Fitting a nanobody to a helical site on a B12-binding protein

The site on this target, a B12-binding domain-containing protein from Desulfosporosinus, posed a problem of mixed chemistry. Its helices carried methionines and other oily side chains alongside polar and charged ones. Covering oily surface is generally favorable, whereas stripping water from a charge is costly unless a partner compensates.

Target sequence: MSNYYEEISQNVITGQLDRVTQLTQQAIDAGNDPVEIINQGLILGMSVVGARFKSGQMFVPEVLMSARSMTAGMDMVKPLILSEDIPS

Starting nanobody (VHH) sequence: QVQLVETGGGLVQAGGSLRLSCAASGNTSGINFLGWFRQAPGKQRELVAAIVSLGITFYADSVKGRFTISRDNTKGSVYLQMNSLKPEDTAVYYCAADDRRTSPSIGLYWGRGTQVTVSS

The predicted pose of the binder on its target:
């Protein structure tokens, strides 16, 4: 169950950095797969930003805030993927 | 602090190709956006292409299908392959970076620019 992904994507789109980090942590705590958090939440949100930039619905300042928001979430999730190389 | 240096500009005939390079140096650990902007005489600077984290790319409509942005993941350098060049692509091309460690109000770090001239 991953309704977190839609909320993460929406907050990447709107550039809400603190909400992205909060939702990303909640998704991690709920046991969601880190790869899915990245692909279905963070990256999917940025792909919408790209489409809106192309259509003139978003401009460079908004794109930068979305990128910062996505990167903040990525910084939380990437270490979990790397740490799974060492099972106990 | 980030330093950006562009290379690869020059004069080329319409239909030709150029490859621009942007070398990023200094403390690059906070960079989350690297891109190319251009400014023709008398026009506003416009975004041409950009890469954000994880390789997500953005292109202006005017260059889509003709230009390709790429980066060297080990160096953080970016490249702009420009094919099927048109006289309308004539501009000074600037490399720019967003560093998430600085205030958004400071804006982008900019290189000095490299001239691209496309003759008919």
């Amino acid at each position: 169950m991953s309704n977190y992904y839609e909320e993460i994507s929406q907050n990447v789109i709107t550039g809400q950095l603190d909400r992205v980090t909060q939702l990303t942590q909640q998704a991690i705590d709920a046991g969601n797969d880190p790869v899915e958090i990245i692909n279905q939440g963070l990256i999917l949100g940025m792909s919408v930003v790209g489409a809106r930039f192309k259509s003139g619905q978003m401009f460079v300042p908004e794109v930068l805030m979305s990128a910062r928001s996505m990167t903040a979430g990525m910084d939380m999730v990437k270490p979990l993927i790397l740490s799974e190389d060492i099972p106990s | 602090q980030v330093q950006l240096v562009e290379t690869g500009g020059g004069l080329v005939q319409a239909g030709g190709s150029l490859r621009l390079s942007c070398a990023a140096s200094g403390n690059t650990s906070g960079i989350n956006f690297l891109g190319w902007f251009r400014q023709a005489p008398g026009k506003q600077r416009e975004l041409v292409a950009a890469i954000v984290s994880l390789g997500i790319t953005f292109y202006a409509d005017s260059v889509k299908g003709r230009f390709t942005i790429s980066r060297d993941n080990t160096k953080g350098s970016v490249y702009l392959q420009m094919n099927s060049l048109k006289p309308e692509d004539t501009a000074v091309y600037y490399c720019a970076a967003d560093d998430r460690r600085t205030s958004p109000s400071i804006g982008l770090y900019w290189g000095r620019g490299t001239q691209v001239t496309v003759s008919s």

All structures and binding outcomes here were computed predictions, never laboratory measurements. Numbering runs sequentially along each chain, without an antibody scheme. Every mutation was in the binder's recognition loops, CDR1 to CDR3. Each mutant was made from, and compared with, the best design so far, called the reference. The first reference was the starting nanobody, which could not be placed reliably on the target.

Mutant 1. Leucine went in place of both Phe33 in CDR1 and Tyr59 in CDR2, and glutamate in place of Asp99 in CDR3. None of the old residues had assignable contacts. The prediction classed the mutant as affinity-reducing. Its placement was also uncertain, so contacts offered no explanation.

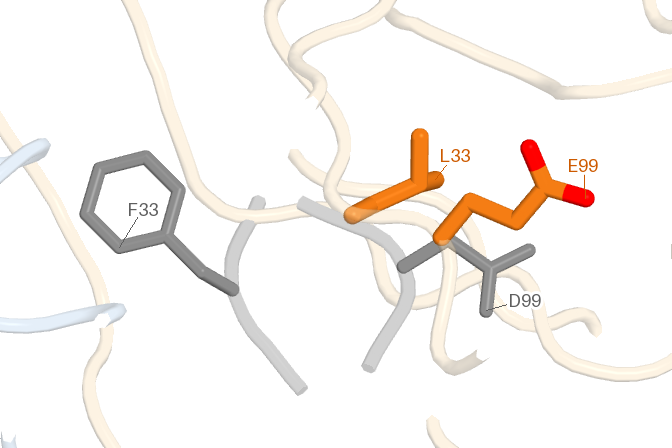
Leucine in place of Phe33 and glutamate in place of Asp99, with the old binder overlaid on the new pose, old side chains gray, new ones orange, and no target residue (otherwise blue) near enough to draw. Throughout, dashed lines are the polar contacts of just the one model drawn; only those that persist from model to model count as bonds in the text.

Mutant 2. CDR2 received valine in place of Leu54 and serine in place of Phe58, whose partners were unknown. This variant was expected to bind less tightly than the reference. It had less hydrophobic surface to offer, but no dependable structure showed whether that mattered.

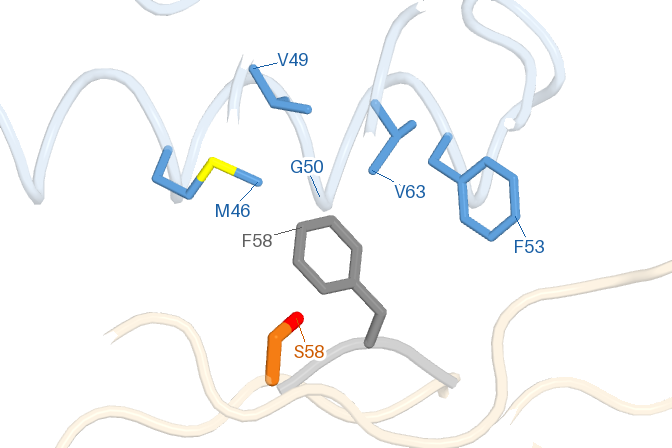
Serine in place of Phe58, with target Met46, Val49, Gly50, Phe53 and Val63.

Mutant 3. Tyrosine in place of Asp98 exchanged a small CDR3 acid for a neutral ring. The mutation was predicted to disfavor binding. The binder's position remained unresolved, as did the cause.

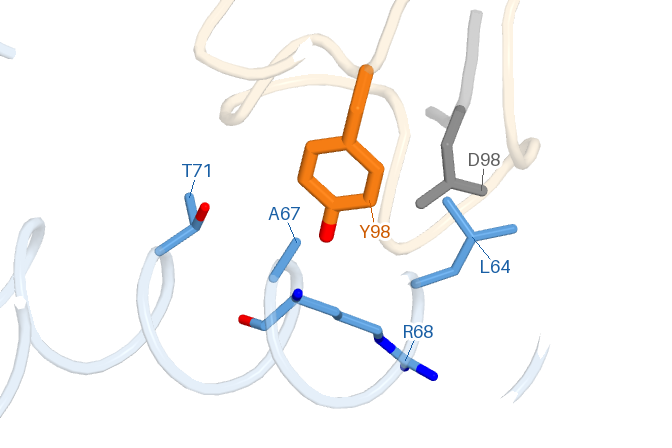
Tyrosine in place of Asp98, with target Leu64, Ala67, Arg68 and Thr71.

Mutant 4. Histidine in place of Asp99 removed the neighboring negative charge. This weakened computed binding, again with no trustworthy contacts to interpret.

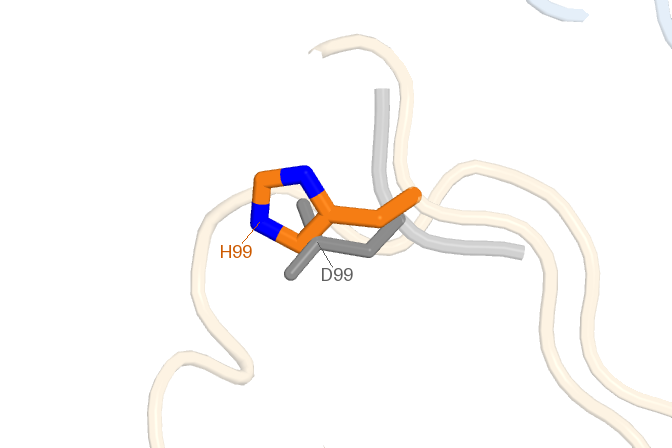
Histidine in place of Asp99, with no target residue near enough to draw.

Mutant 5. Leucine went in place of Phe58 in CDR2 and glycine in place of Leu108 in CDR3. The pair rendered the modelled binder less sticky toward the target. Both mutations trimmed oily side chains, but their effects could not be separated.

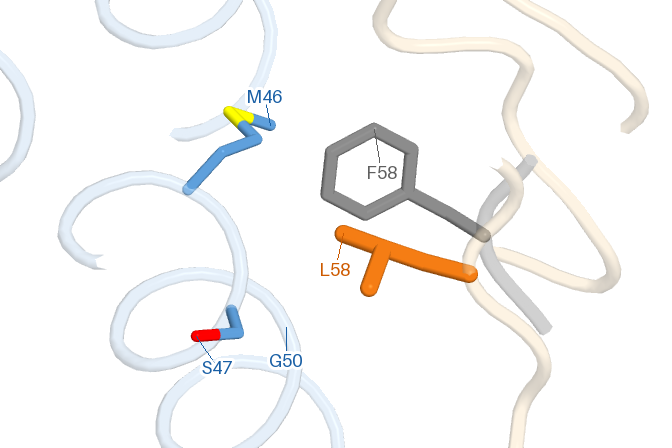
Leucine in place of Phe58, old binder overlaid on the new pose, with target Met46, Ser47 and Gly50.

Mutant 6. Glutamate in place of Phe58 made an aromatic position acidic, while lysine in place of Asp98 reversed a charge. The computed classification was affinity-reducing. Neither new charge could be located reliably against the target.

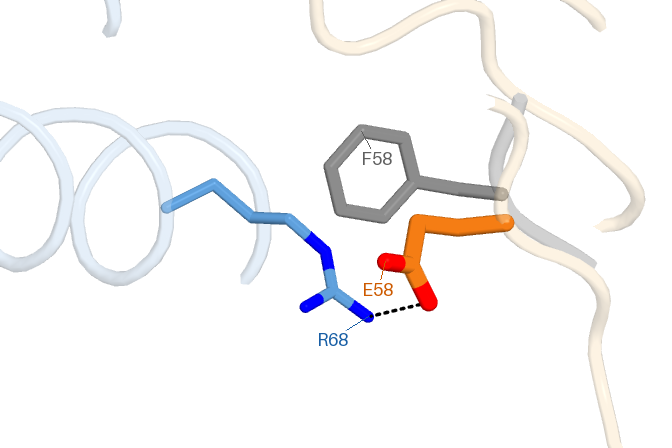
Glutamate in place of Phe58, old binder overlaid on the new pose, with target Arg68.

Mutant 7. Arginine went in place of Ile56 in CDR2 and histidine in place of Pro104 in CDR3. The variant was predicted to hold the target less tightly than the reference. No credible arrangement emerged to explain why.

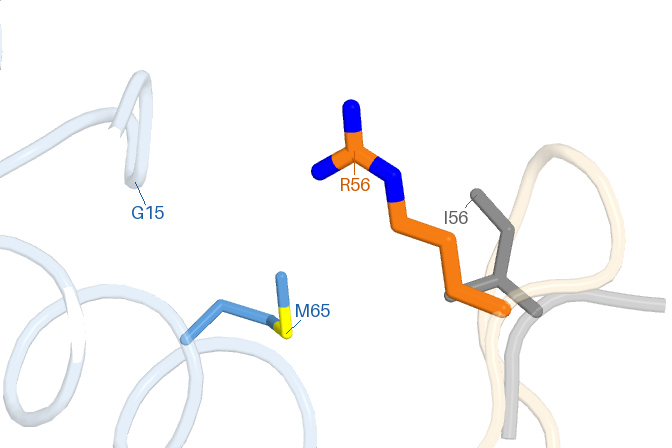
Arginine in place of Ile56, old binder overlaid on the new pose, with target Gly15 and Met65.

Mutant 8. Tyrosine in place of Phe33 added a hydroxyl, and isoleucine in place of Leu54 moved a branch point. Together they disfavored binding in the prediction, for no evident structural reason. The starting nanobody was still the reference.

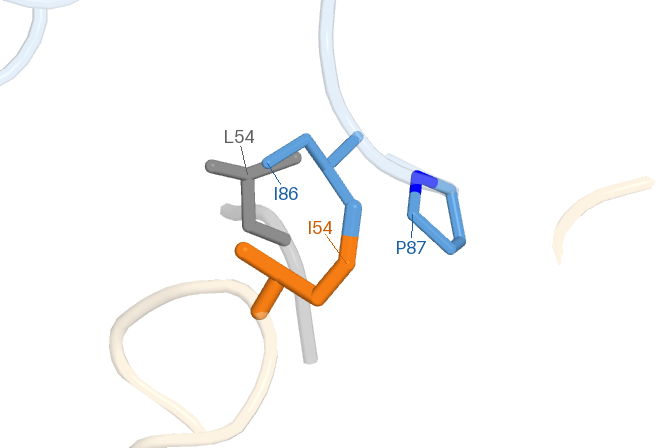
Isoleucine in place of Leu54, old binder overlaid on the new pose, with target Ile86 and Pro87.

Mutant 9. Valine went in place of Ile56 and aspartate in place of Pro104, neither of which had known partners. The pair strengthened predicted binding, and this mutant became the reference. The binder now sat in a well-defined position, with Val56 against target Met46 and Asp104 making a backbone hydrogen bond to target Arg68. Replacing proline may have freed CDR3 to reach the arginine, or the shorter valine may have fitted better; neither was tested alone.

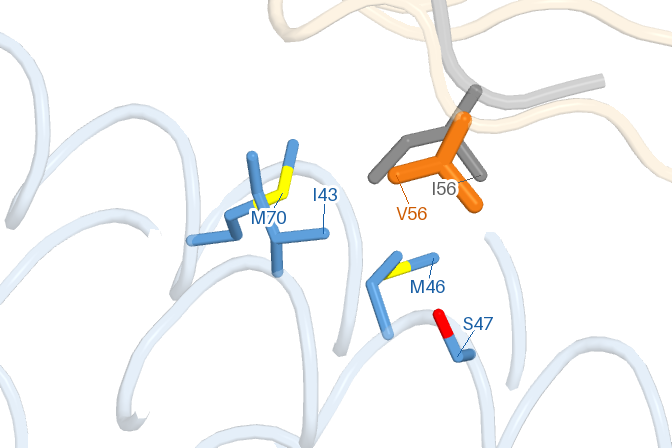
Valine in place of Ile56, with target Ile43, Met46, Ser47 and Met70.

Mutant 10. Threonine went in place of Asp98, which had rested against target Leu64 and formed a salt bridge with target Arg68. This made the binder far less sticky in the model, and it was set aside. Its placement became uncertain, plausibly because neutral threonine could not replace the charge pairing.

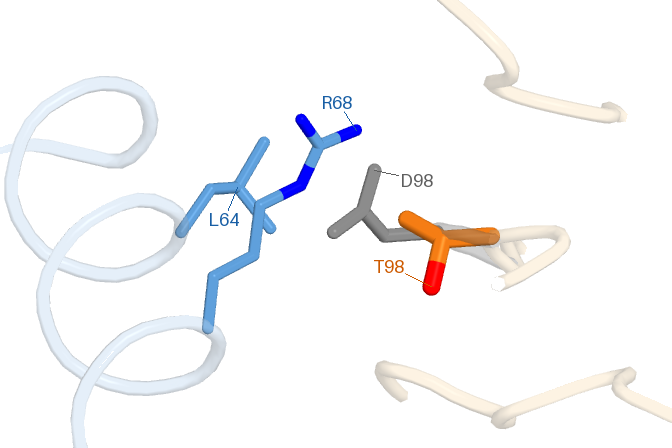
Threonine in place of Asp98, overlaid on the earlier pose, with target Leu64 and Arg68.

Mutant 11. Glycine went in place of Leu54, a CDR2 residue nestled among target Ile38, Ile43, Met70 and Met74. Predicted to be affinity-enhancing, the mutation entered the reference. Gly54 only grazed target Ile43 and Met74, so contacts alone did not explain the gain. Perhaps leucine had crowded the site, or glycine allowed a more comfortable turn in the loop.

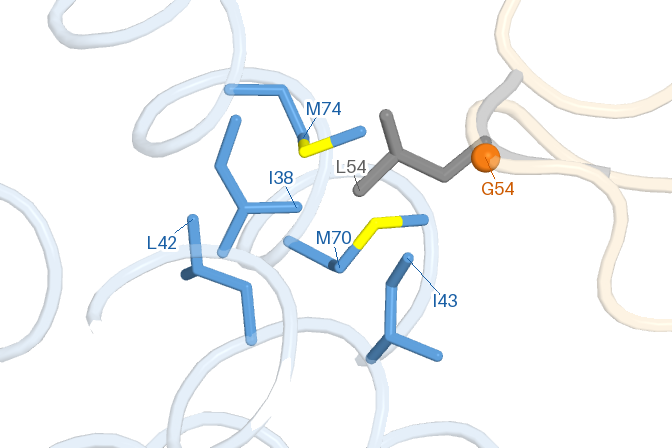
Glycine in place of Leu54, with target Ile38, Leu42, Ile43, Met70 and Met74.

Mutant 12. Tyrosine again went in place of Asp98, which in this reference touched target Leu64 and paired with target Arg68. The variant was expected to bind far less tightly and was discarded. It had no dependable position on the target. As with threonine, losing the negative charge was the likely cause.

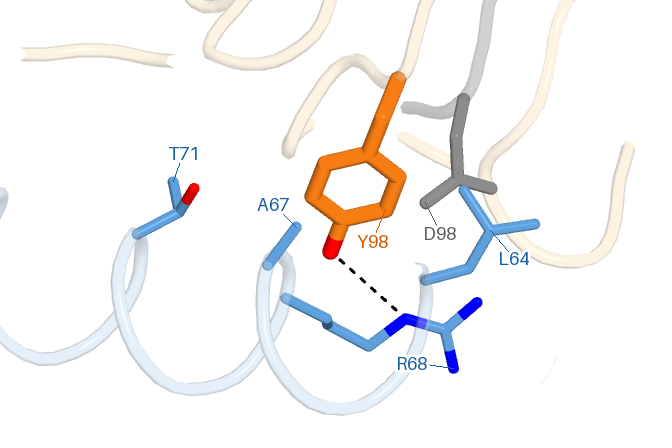
Tyrosine in place of Asp98, with target Leu64, Ala67, Arg68 and Thr71.

Mutant 13. Tyrosine went in place of Val52, which had lain in CDR2 against target Met46, Ala67 and Met70. The mutation strongly disfavored modelled binding, so valine stayed. The binding arrangement became unclear, suggesting that a hollow suited to valine could not accept a large ring with a polar tip.

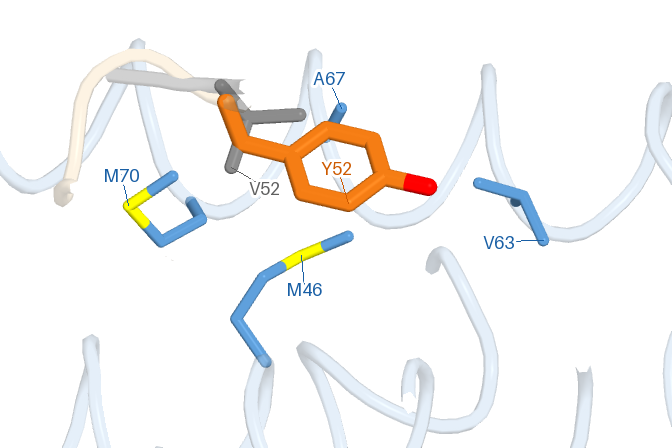
Tyrosine in place of Val52, overlaid on the earlier pose, with target Met46, Val63, Ala67 and Met70.

Mutant 14. Arginine went in place of Ser53, which had touched and hydrogen-bonded to target Thr71, and glutamate in place of Asp99, which had brushed target Arg68. The pair greatly weakened predicted binding and was dropped. No new contacts could be trusted. Bulky arginine may have disrupted serine's close polar fit, although glutamate could have contributed.

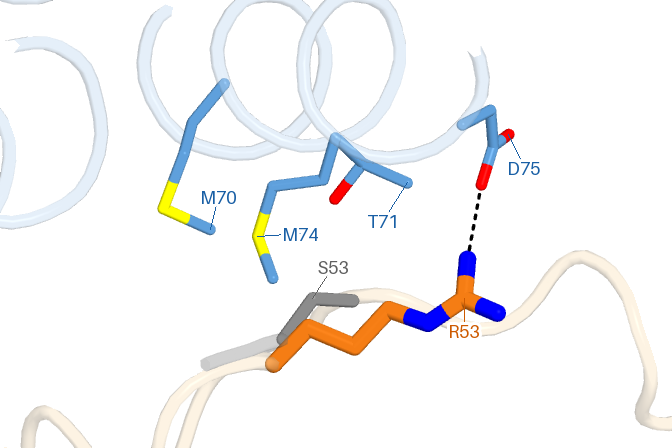
Arginine in place of Ser53, with target Met70, Thr71, Met74 and Asp75.

Mutant 15. Methionine went in place of Leu34, leucine in place of Phe58, and aspartate in place of Arg100, one in each loop. Leu34 had made no consistent contact, Phe58 had covered target Met46, Val49, Gly50, Phe53 and Val63, and Arg100 had touched target Arg68 and Thr71 while salt-bridging to target Asp75. The trio rendered the modelled binder stickier and was carried forward. Met34 likewise lacked a steady partner, Leu58 covered the same patch, and Asp100 lay near the like charge of target Asp75. Trading a salt bridge for possible repulsion did not explain a gain; a better fit elsewhere may have outweighed it.

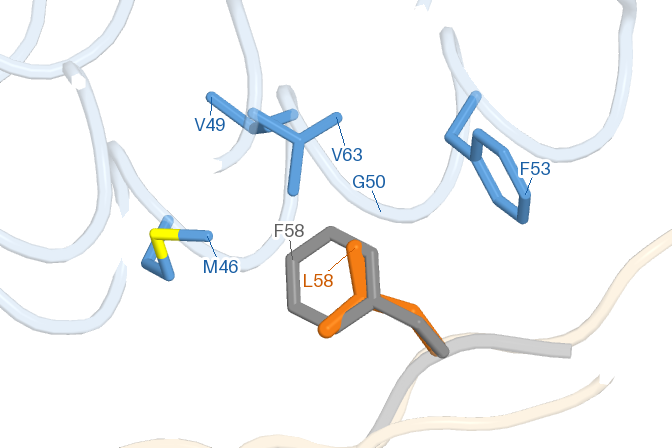
Leucine in place of Phe58, with target Met46, Val49, Gly50, Phe53 and Val63.

Mutant 16. CDR3 received threonine in place of Asp99 and aspartate in place of Gly107, both of which had only skimmed target Arg68. The prediction was affinity-enhancing, making this the reference. Thr99 had no persistent contact, and Asp107 still only skimmed the arginine. Elsewhere, binder Asp61 gained a salt bridge with target Lys54, binder Arg101 gained one with target Asp75, and binder Ile106 settled against target Leu64. The benefit therefore seemed indirect, perhaps through a shift in loop shape or seating.

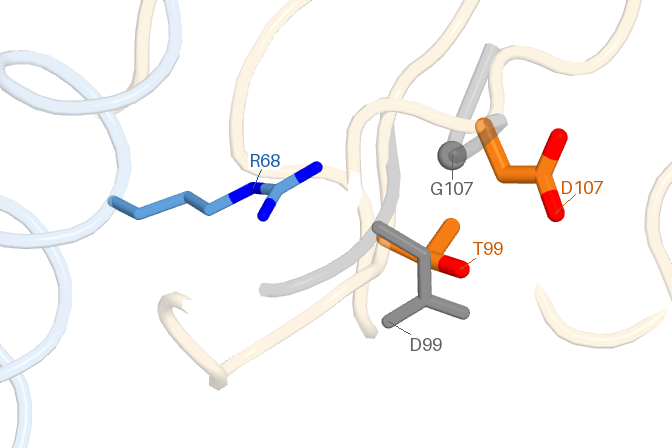
Threonine in place of Asp99 and aspartate in place of Gly107, with target Arg68.

Mutant 17. Methionine went in place of Asp98, still the salt-bridge partner of target Arg68. The variant was computed to bind far less tightly than the reference, which was retained. Reliable placement was lost. Small polar, aromatic and flexible oily replacements had now all fared poorly, pointing to charge as the missing property.

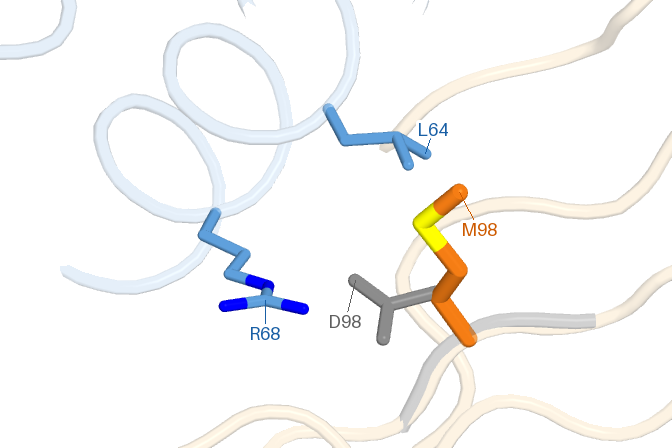
Methionine in place of Asp98, overlaid on the earlier pose, with target Leu64 and Arg68.

Mutant 18. Leucine in place of Gly54 and isoleucine in place of Val56 restored two starting residues. Gly54 had lightly touched target Ile43 and Met74, while Val56 had leaned on target Ile43 and Met46. The pair strongly disfavored predicted binding and was not kept. Leu54 met target Met74, and Ile56 reached target Met70 as well as valine's partners. The added bulk may have kept CDR2 from seating properly, consistent with the earlier gain from glycine alone.

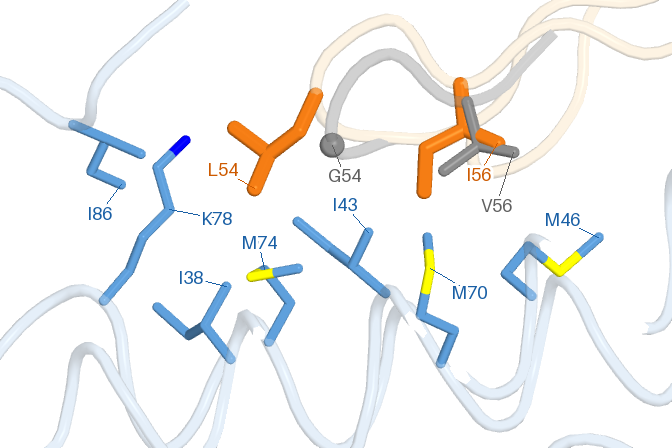
Leucine in place of Gly54 and isoleucine in place of Val56, with target residues including Ile43, Met46, Met70 and Met74.

The best design overall was mutant 16, with a confidently modelled interface and far better predicted binding than the start. It carried the new residues Met34, Gly54, Val56, Leu58, Thr99, Asp100, Asp104 and Asp107.

Final sequence: QVQLVETGGGLVQAGGSLRLSCAASGNTSGINFMGWFRQAPGKQRELVAAIVSGGVTLYADSVKGRFTISRDNTKGSVYLQMNSLKPEDTAVYYCAADTDRTSDSIDLYWGRGTQVTVSS

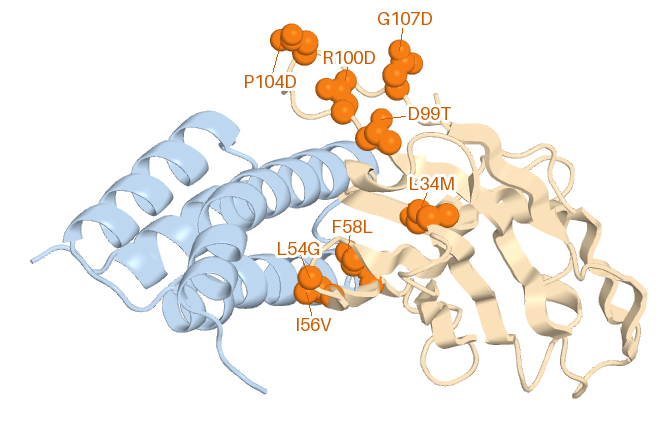
The whole final complex, target pale blue and binder pale orange, with side chains that differ from the start as orange spheres.

For the target's oily face around Met46, the predictions favored a compact CDR2: valines at binder positions 52 and 56, leucine at 58 (where phenylalanine covered the same patch), and glycine at 54. A small hydrogen-bonding serine at 53 suited target Thr71. Binder Phe33, Ile106 and Leu108 covered target Leu64, while framework Phe37 and Leu47 met target Val60, though none of these was tested alone.

For the target's charges, the clearest predicted preference was aspartate at binder position 98, facing target Arg68, which also made backbone hydrogen bonds with binder Thr102 and Ser105. An acid at binder position 61 and a base at 101 complemented target Lys54 and Asp75. The predictions argued against removing the charge at 98, putting a large ring at 52, enlarging 54 and 56 together and, less certainly, placing a long cation at 53. They favored small side chains in the CDR2 turn, even where larger ones touched more of the target.